# Tuning a nanobody against THEM4

The target is acyl-coenzyme A thioesterase THEM4.

Target sequence: MTAEFTVKPAHQGAPGLAHGGVLATALDETLGSLNWLLRTIAVTGRLETDFVRPVPVDTVLHLDARITAVHGRKIYSTATGRIGGPEGPVAVRADALFIEVKVDHFIENGRPAEIQAAMADPDQVKRARAFEVNP

Starting binder, a nanobody numbered sequentially along its chain: QVQLQESGGGLVQAGGSLRLSCAASGRTSGITAQAWFRQTPGKEREFVAAIILVINPLLYADSVKGRLTISRGNAKNTVSLQMNVLKPDDTAVYYCAAIYGGHFSYYAYWGQGTQVTVSS

This is the structural model for those sequences.
Amino acid sequence: MTAEFTVKPAHQGAPGLAHGGVLATALDETLGSLNWLLRTIAVTGRLETDFVRPVPVDTVLHLDARITAVHGRKIYSTATGRIGGPEGPVAVRADALFIEVKVDHFIENGRPAEIQAAMADPDQVKRARAFEVNP
Amino acid sequence: QVQLQESGGGLVQAGGSLRLSCAASGRTSGITAQAWFRQTPGKEREFVAAIILVINPLLYADSVKGRLTISRGNAKNTVSLQMNVLKPDDTAVYYCAAIYGGHFSYYAYWGQGTQVTVSS
């Protein structure tokens, strides 16, 4: 999976440069969307981000992300983000761990009142299952 | 709750271009992503492209890398898919989806689809 994230002035931290938390958000959304390809629901267990070089405002960050391993319920993924074009220098890297879960996981570990309200709606429970995005 | 209307499909020669649009109406405030999927007869829907509405990263399947561009449309709650250098393998019904639950994808609403046919 590839992604493109355009840094706007609203995304800056230091003047003229992307906020590190905004870059981490782009990486997390890109890495998490890989789970669509496995047709599963997973929650983030860990996100590790390396900020290798500054990313200026009005720069397009070119992300390449892939699943590296699946071991039981653990899904390992990695991303590299480049500036100056898709073949340009690396500006960010991330490694993520996702934990595969079922709807029952949210029933067992969430707040009882909110979980009971969600489970009382059959359409919400049916829709809460992972949808198929890639066979 | 949410209605999605795809448009812009049709018949095109290999190497040609099409622009698909998807307009969302109704209760749109809970949408966290808008995406395009495609399906050929006898196969499951496959991911094509998405825009994640928090900070707007654009996502693409490897099979369409460099040929397709997703963007926000001119009209409110509209996304577009610019499709270039089309191949016979791109022949499919293209579905728009409105996704709730972020990248965890708890559920989606689907459009009715628009046919894209690429002839050799």
């Amino acid at each position: 999976m590839t992604a493109e994230f355009t840094v706007k002035p609203a995304h800056q931290g230091a003047p003229g440069l992307a906020h590190g938390g905004v870059l981490a958000t782009a990486l997390d959304e890109t890495l998490g969307s890989l789970n669509w390809l496995l047709r599963t629901i997973a929650v983030t267990g860990r996100l590790e981000t390396d900020f290798v070089r500054p990313v200026p405002v009005d720069t397009v960050l070119h992300l390449d992300a892939r699943i590296t391993a699946v071991h039981g319920r653990k899904i390992y993924s990695t991303a590299t983000g480049r500036i100056g074009g898709p073949e340009g220098p690396v500006a960010v890297r991330a490694d993520a761990l996702f934990i595969e879960v079922k709807v029952d996981h949210f029933i067992e570990n969430g707040r009882p009142a909110e979980i009971q309200a969600a489970m009382a709606d059959p359409d919400q429970v049916k829709r809460a299952r992972a949808f198929e995005v890639n066979p | 709750q949410v209605q999605l209307q795809e448009s812009g499909g049709g018949l095109v020669q290999a190497g040609g271009s099409l622009r698909l649009s998807c307009a969302a109406s109704g209760r749109t405030s809970g949408i966290t992503a808008q995406a395009w999927f495609r399906q050929t007869p006898g196969k499951e829907r496959e991911f094509v492209a998405a825009i994640i509405l928090v900070i707007n990263p654009l996502l693409y399947a490897d099979s369409v890398k460099g040929r397709l561009t997703i963007s926000r449309g001119n009209a409110k709650n509209t996304v577009s898919l610019q499709m270039n250098v089309l191949k016979p393998d791109d022949t499919a019904v293209y579905y728009c989806a409105a996704i709730y639950g972020g990248h965890f994808s708890y559920y989606a609403y689907w459009g009715q689809g628009t046919q894209v046919t690429v002839s050799s």

All structures here, and all judgments of whether binding rises, falls or holds, come from computation rather than measurement.

## Y106D and Y107N

What would you expect from making Y106D and Y107N in the binder's CDR3?

Prediction: Weaker binding than the reference, meaning the best design so far, here the starting nanobody.

Binder Tyr106 packs against target Ile41 and Phe106. Asp106 keeps Ile41 but trades the phenylalanine for Val125, while Asn107 reaches target Ala118 from a previously idle position. The binder shifts, losing contacts with target Phe131 and Glu29. A charge may suit the greasy patch around Ile41 poorly, though either replacement could be responsible.

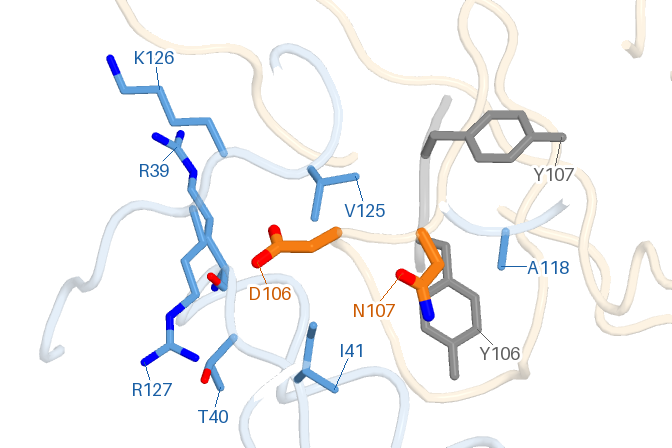
Y106D and Y107N near target Ile41, Ala118 and Val125, with old side chains gray, new ones orange and target residues blue. Each close-up shows one of several predicted models, with close polar atoms joined by dashes; the text counts only contacts that most of the models share.

## L59N

Could L59N, in CDR2, cost the binder some of its grip?

Prediction: Yes, the grip loosens greatly.

Binder Leu59 rests on Met1 and Ala3 of the target's first strand. With asparagine there, no reliable bound arrangement emerges. A polar amide probably cannot replace leucine's snug fit against these nonpolar side chains.

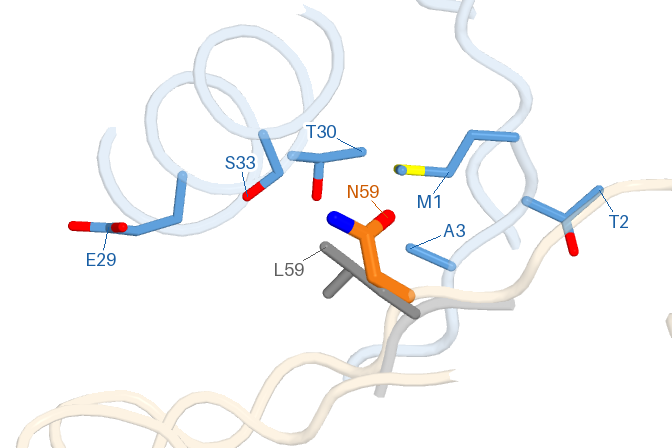
L59N laid onto the reference pose, beside target Met1, Thr2 and Ala3.

## H103Y

Is the CDR3 mutant H103Y affinity-enhancing, affinity-reducing or neutral?

Prediction: Affinity-reducing.

Binder His103 lies against target Asp28, Glu29 and Gly32, hydrogen-bonding to Glu29. Tyrosine bonds to Asp28 instead and leaves Gly32, while binder Ile99 loses target Phe131. The longer ring may fit less comfortably here, even with a new bonding partner.

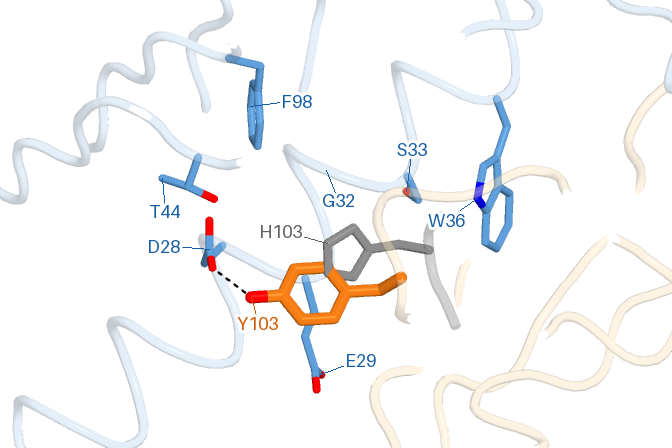
H103Y beside target Asp28, Glu29 and Gly32.

## Y106L

A quick check on Y106L: gain, loss or wash?

Prediction: Gain.

Leucine touches the same target residues as tyrosine, Ile41 and Phe106, so the contacts alone do not explain the improvement. A compact nonpolar side chain may simply fit this patch better, which would also agree with the earlier aspartate mutant. Y106L is carried into the reference.

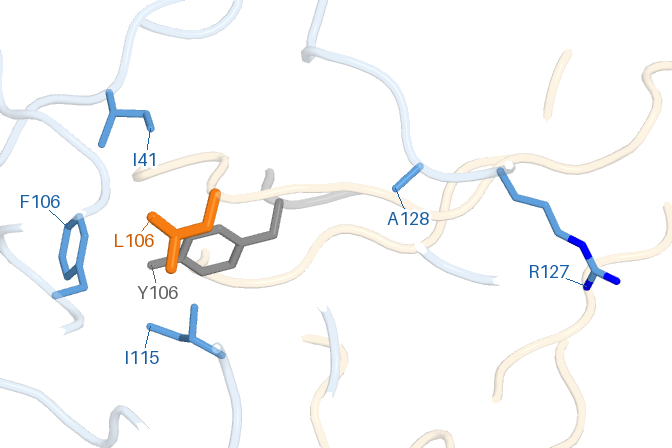
Y106L beside target Ile41 and Phe106.

## L59G, F104W and S105L

What should happen if the binder takes L59G, F104W and S105L together?

Prediction: Expect much weaker binding.

In the reference, Leu59 covers target Met1 and Ala3, Phe104 meets target Ala42, Val43 and Phe106, and Ser105 hydrogen-bonds to target Trp36. The mutant finds no dependable pose. Removing the side chain at 59 is a plausible cause, given L59N, but the added bulk in CDR3 and the lost serine hydroxyl could also matter.

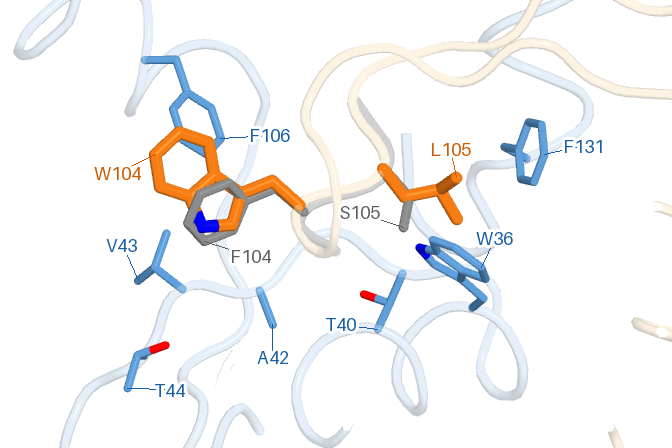
F104W and S105L near target Trp36, Ala42, Val43 and Phe106.

## A108D

Might A108D, in CDR3, loosen the binder's hold?

Prediction: Yes, and by a large margin.

Binder Ala108 has no consistent target partner. Asp108 gains a backbone hydrogen bond with target Arg127, but binder Phe37, Ile99 and Ser105 all lose target Phe131. The charge seems to disturb nearby hydrophobic packing, so even a position without contacts can be costly to change.

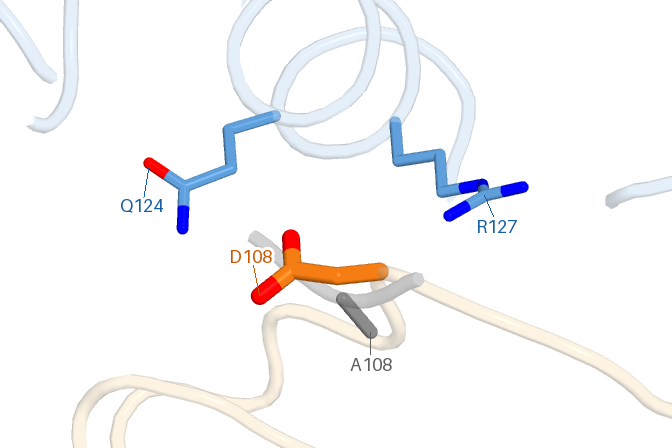
A108D near target Gln124 and Arg127.

## H103G and A108E

Does pairing H103G with A108E enhance affinity, reduce it or leave it alone?

Prediction: Strongly affinity-reducing.

Glycine gives up binder His103's bond to target Glu29 and its packing on Asp28, Gly32 and Ser33. Glu108 forms a salt bridge with target Arg39, but binder Glu44 loses its own bridge to that arginine, so the pairing merely changes hands. The pose moves, and binder Phe37 again leaves target Phe131. Either replacement could account for the drop.

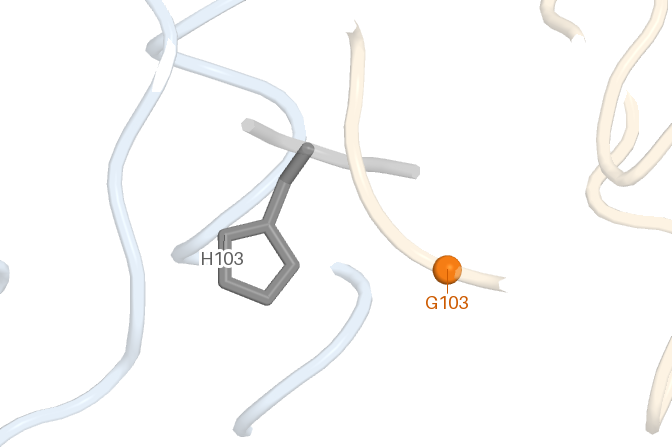
H103G with the old binder laid onto the new pose, and no target residue close enough to draw.

## T32H and P57I

T32H in CDR1 with P57I in CDR2: gain, loss or wash?

Prediction: Gain.

Binder Thr32 has no lasting contact, whereas His32 hydrogen-bonds to target Glu29. Pro57 only grazes target Glu4 and Phe5, whereas Ile57 settles against Phe5, Ala26 and Glu29, where the strand meets a helix. A donor for the carboxylate and fuller nonpolar packing both make chemical sense, though their shares cannot be separated. Both join the reference.

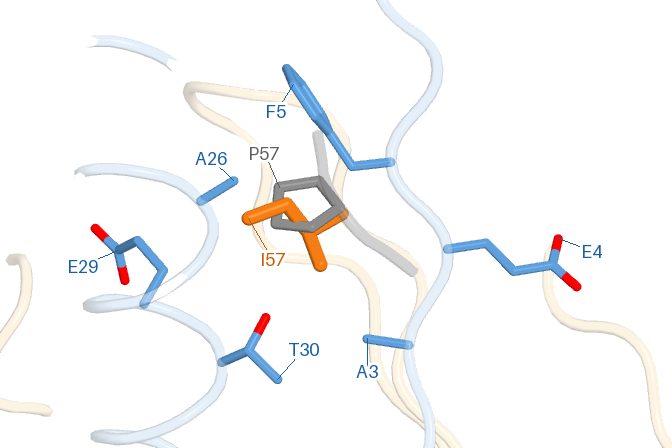
P57I among target Phe5, Ala26 and Glu29.

## G102R and F104L

What would you expect from G102R and F104L in CDR3?

Prediction: Expect roughly unchanged binding.

Where binder Gly102 had no steady partner, arginine forms salt bridges with target Asp28 and Glu29 and hydrogen bonds with Thr44 and Trp36. Leu104 leaves target Val43 and Phe106 for Ile115. As the binder repositions, its Ser105 loses the bond to target Trp36 and its Ile99 leaves target Phe131. Gains and losses may cancel, and the reference stands.

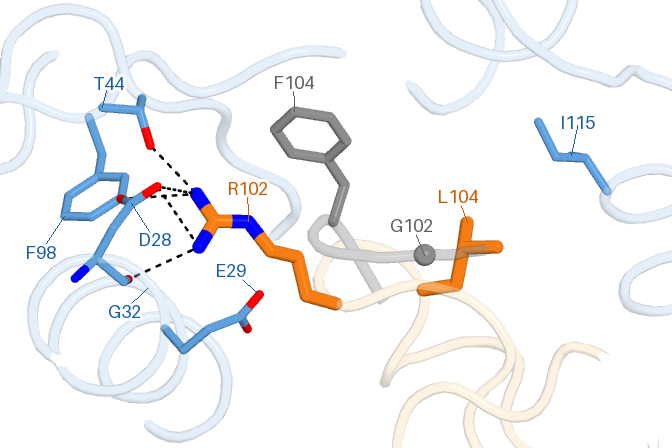
G102R and F104L near target Asp28, Glu29, Thr44 and Ile115, with the old binder laid onto the new pose.

## V54T and Y107W

Could V54T in CDR2 and Y107W in CDR3 cost the binder some grip?

Prediction: No, the grip stays about as before.

Binder Val54 only brushes target Glu29, and threonine lets that contact go. Tyr107 now lies on target Ala118 and Gln124; tryptophan keeps Ala118 and swaps Gln124 for Met119 and Ala128. The larger ring brings no evident net benefit in this pairing, and neither replacement is kept.

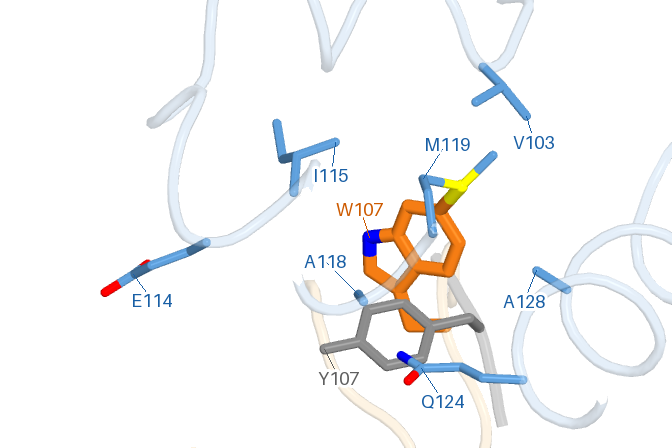
Y107W near target Ala118, Met119, Gln124 and Ala128.

## N56D

How would you classify N56D in CDR2: affinity-enhancing, affinity-reducing or neutral?

Prediction: Neutral.

Binder Asn56 skims target Glu4, while aspartate forms a salt bridge with Lys8 in a target loop. Binder Ala108 also loses a recently acquired contact with target Phe131. Charged groups give up favorable contact with water when they pair, which may be why the bridge earns so little. The reference keeps Asn56.

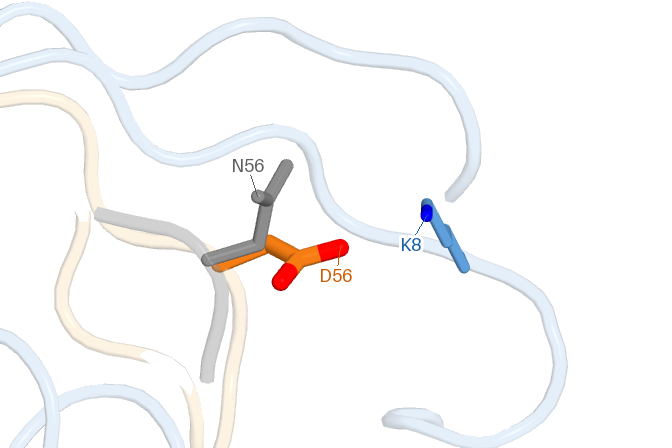
N56D beside target Lys8.

## F104L

F104L on its own: gain, loss or wash?

Prediction: Wash.

Leucine keeps binder Phe104's contacts with target Val43 and Phe106, although binder Leu106 slips off target Ile115. Nonpolar bulk appears sufficient here, with no special need for a ring. The reference retains phenylalanine.

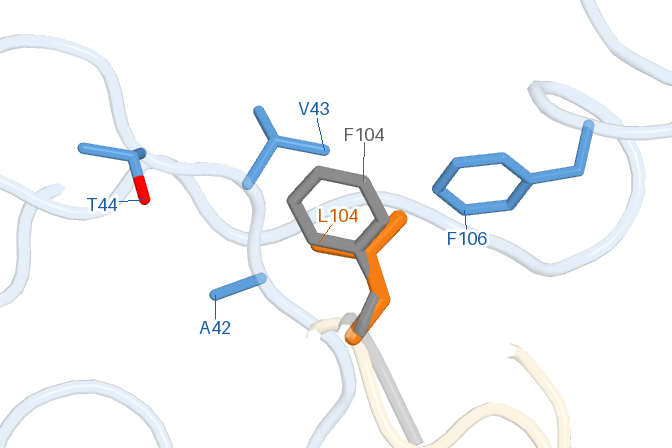
F104L beside target Val43 and Phe106.

## I57D, L58R and Y107N

What is likely to follow from combining I57D, L58R and Y107N?

Prediction: Expect weaker binding.

Binder Asp57 hydrogen-bonds to target Thr30 but abandons isoleucine's packing on Phe5, Ala26 and Glu29. Arg58 preserves the backbone bond to target Glu4 and adds a salt bridge with it. Asn107 retains only a faint touch on target Ala118, and binder Leu59 loses target Trp36. The new polar links apparently fail to repay the lost packing, though no single replacement can be blamed.

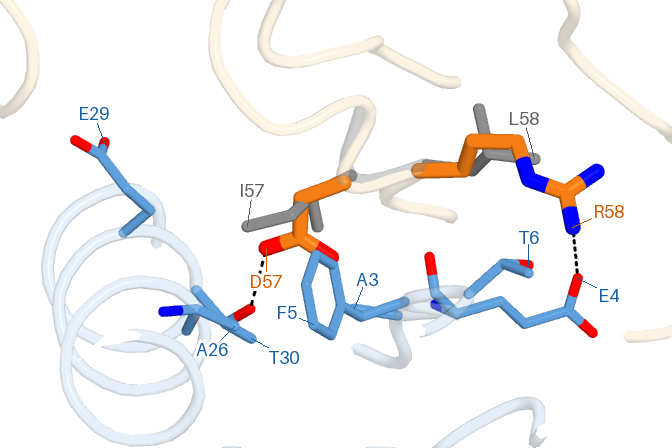
I57D and L58R near target Glu4, Phe5, Ala26 and Thr30.

## Y107L

Could Y107L weaken the binder's grip?

Prediction: No, it holds about steady.

Leucine moves from tyrosine's target partners, Ala118 and Gln124, to Ala128 and Arg129. Binder Ser105 loses target Trp36, while Phe104 regains target Ala42. Position 107 seems able to exchange one patch for another at little cost. Tyrosine stays in the reference.

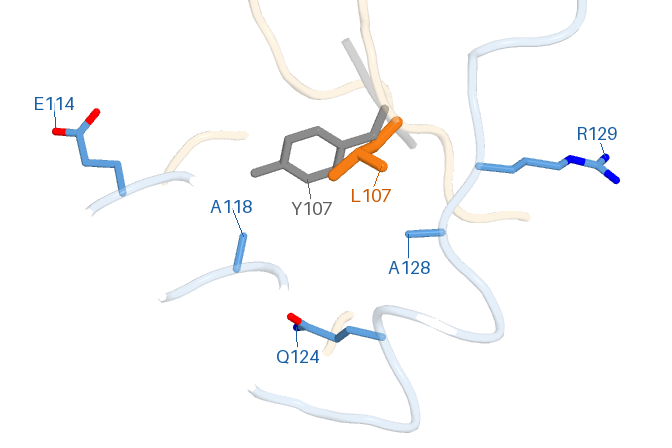
Y107L near target Ala118, Gln124, Ala128 and Arg129.

## L58I and L59D

Is the mutant with L58I and L59D affinity-enhancing, affinity-reducing or neutral?

Prediction: Sharply affinity-reducing.

Binder Leu58 bonds to target Glu4 through its backbone, which isoleucine could in principle also do. Leu59 now uses its side chain against target Met1, Thr30 and Trp36. The mutant yields no trustworthy pose. A charge in that largely nonpolar niche is the likelier cause, echoing L59N, although L58I is untested alone.

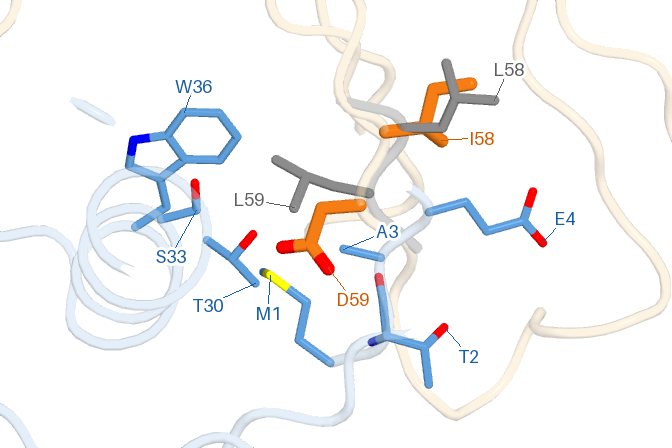
L59D and L58I laid onto the reference pose, near target Met1, Glu4, Thr30 and Trp36.

## I55L, N56D and G101I

I55L and N56D in CDR2, plus G101I in CDR3: gain, loss or wash?

Prediction: Gain.

Binder Ile55 touches target Phe5 and Thr25; leucine extends this to His11, Val22 and Ala26. Asp56 again pairs with target Lys8, and Ile101 packs on target Trp36 where glycine had no stable contact. The pose shifts, bringing binder Leu106 onto target Trp36 and Arg39. Binder Phe47 and Ala50 leave that tryptophan, and binder Glu44 loses its bridge to the arginine.

Since N56D alone is predicted to be neutral, the benefit probably involves the new hydrophobic packing at 55, 101 or both. All three replacements enter the reference.

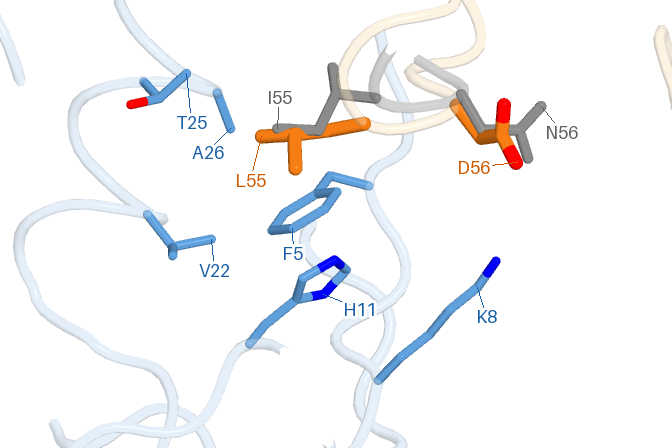
I55L and N56D near target Phe5, Lys8, His11, Val22, Thr25 and Ala26.

## H32I, L59W and F104V

What would you expect from H32I, L59W and F104V together?

Prediction: Expect far weaker binding.

Binder Ile32 trades histidine's bond to target Glu29 for packing on Trp36. Trp59 spreads across target Met1 to Ala3, Thr30, Leu34 and Leu37 and bonds to Ser33, but leaves Trp36. Val104 loses phenylalanine's contact with target Val101. The binder shifts, separating its Asp62 from target Met1 and its Ile101 from target Trp36. The indole may be too large for leucine's niche, though the other replacements could contribute.

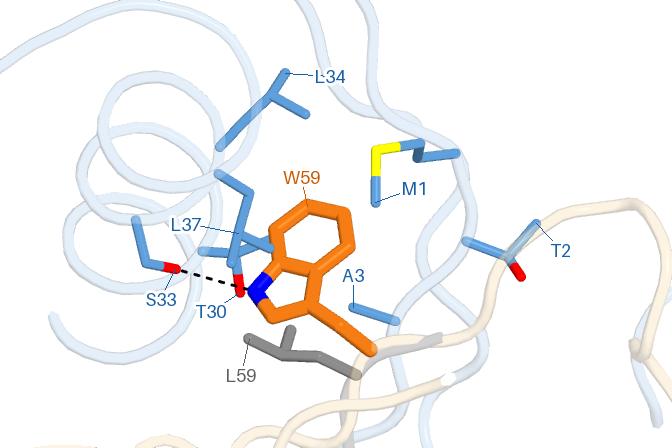
L59W among target Met1, Ala3, Thr30, Ser33, Leu34 and Leu37.

## What this target wants from a binder

The best design overall carries T32H, I55L, N56D, P57I, G101I and Y106L. It is predicted to bind far better than the starting nanobody, with a confidently modelled interface.

Final sequence: QVQLQESGGGLVQAGGSLRLSCAASGRTSGIHAQAWFRQTPGKEREFVAAIILVLDILLYADSVKGRLTISRGNAKNTVSLQMNVLKPDDTAVYYCAAIYIGHFSLYAYWGQGTQVTVSS

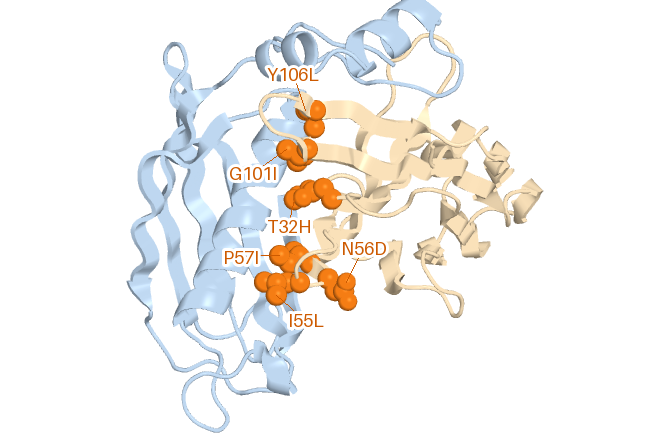
The whole final complex, with the target pale blue, the binder pale orange and side chains that differ from the start as orange spheres.

The predictions favor a binder whose Leu58 and Tyr60 pair backbone to backbone with target Glu4 and Thr2. Between them, position 59 does best as leucine, against target Met1, Ala3 and Trp36. Every mutant that makes it polar, charged, tiny or bulky is predicted to bind far worse, though only asparagine is tested alone.

Around that anchor, the predictions favor medium-sized aliphatic side chains: binder Leu55 and Ile57 against target Phe5 and Ala26, binder Ile52, Ile99 and Ile101 around target Trp36, and binder Leu106 between target Trp36, Arg39 and Ile41. A hydrogen-bond donor such as binder His32 suits target Glu29. Histidine fares better than tyrosine at binder position 103, while 104 tolerates leucine and 107 accepts leucine or tryptophan.

The predictions disfavor acidic side chains at binder position 108, and trading packing for charge at 57 or 106, although the latter evidence comes from combined replacements. New salt bridges bring no clear computed gain by themselves, so well-fitted nonpolar packing is the better guide for this target.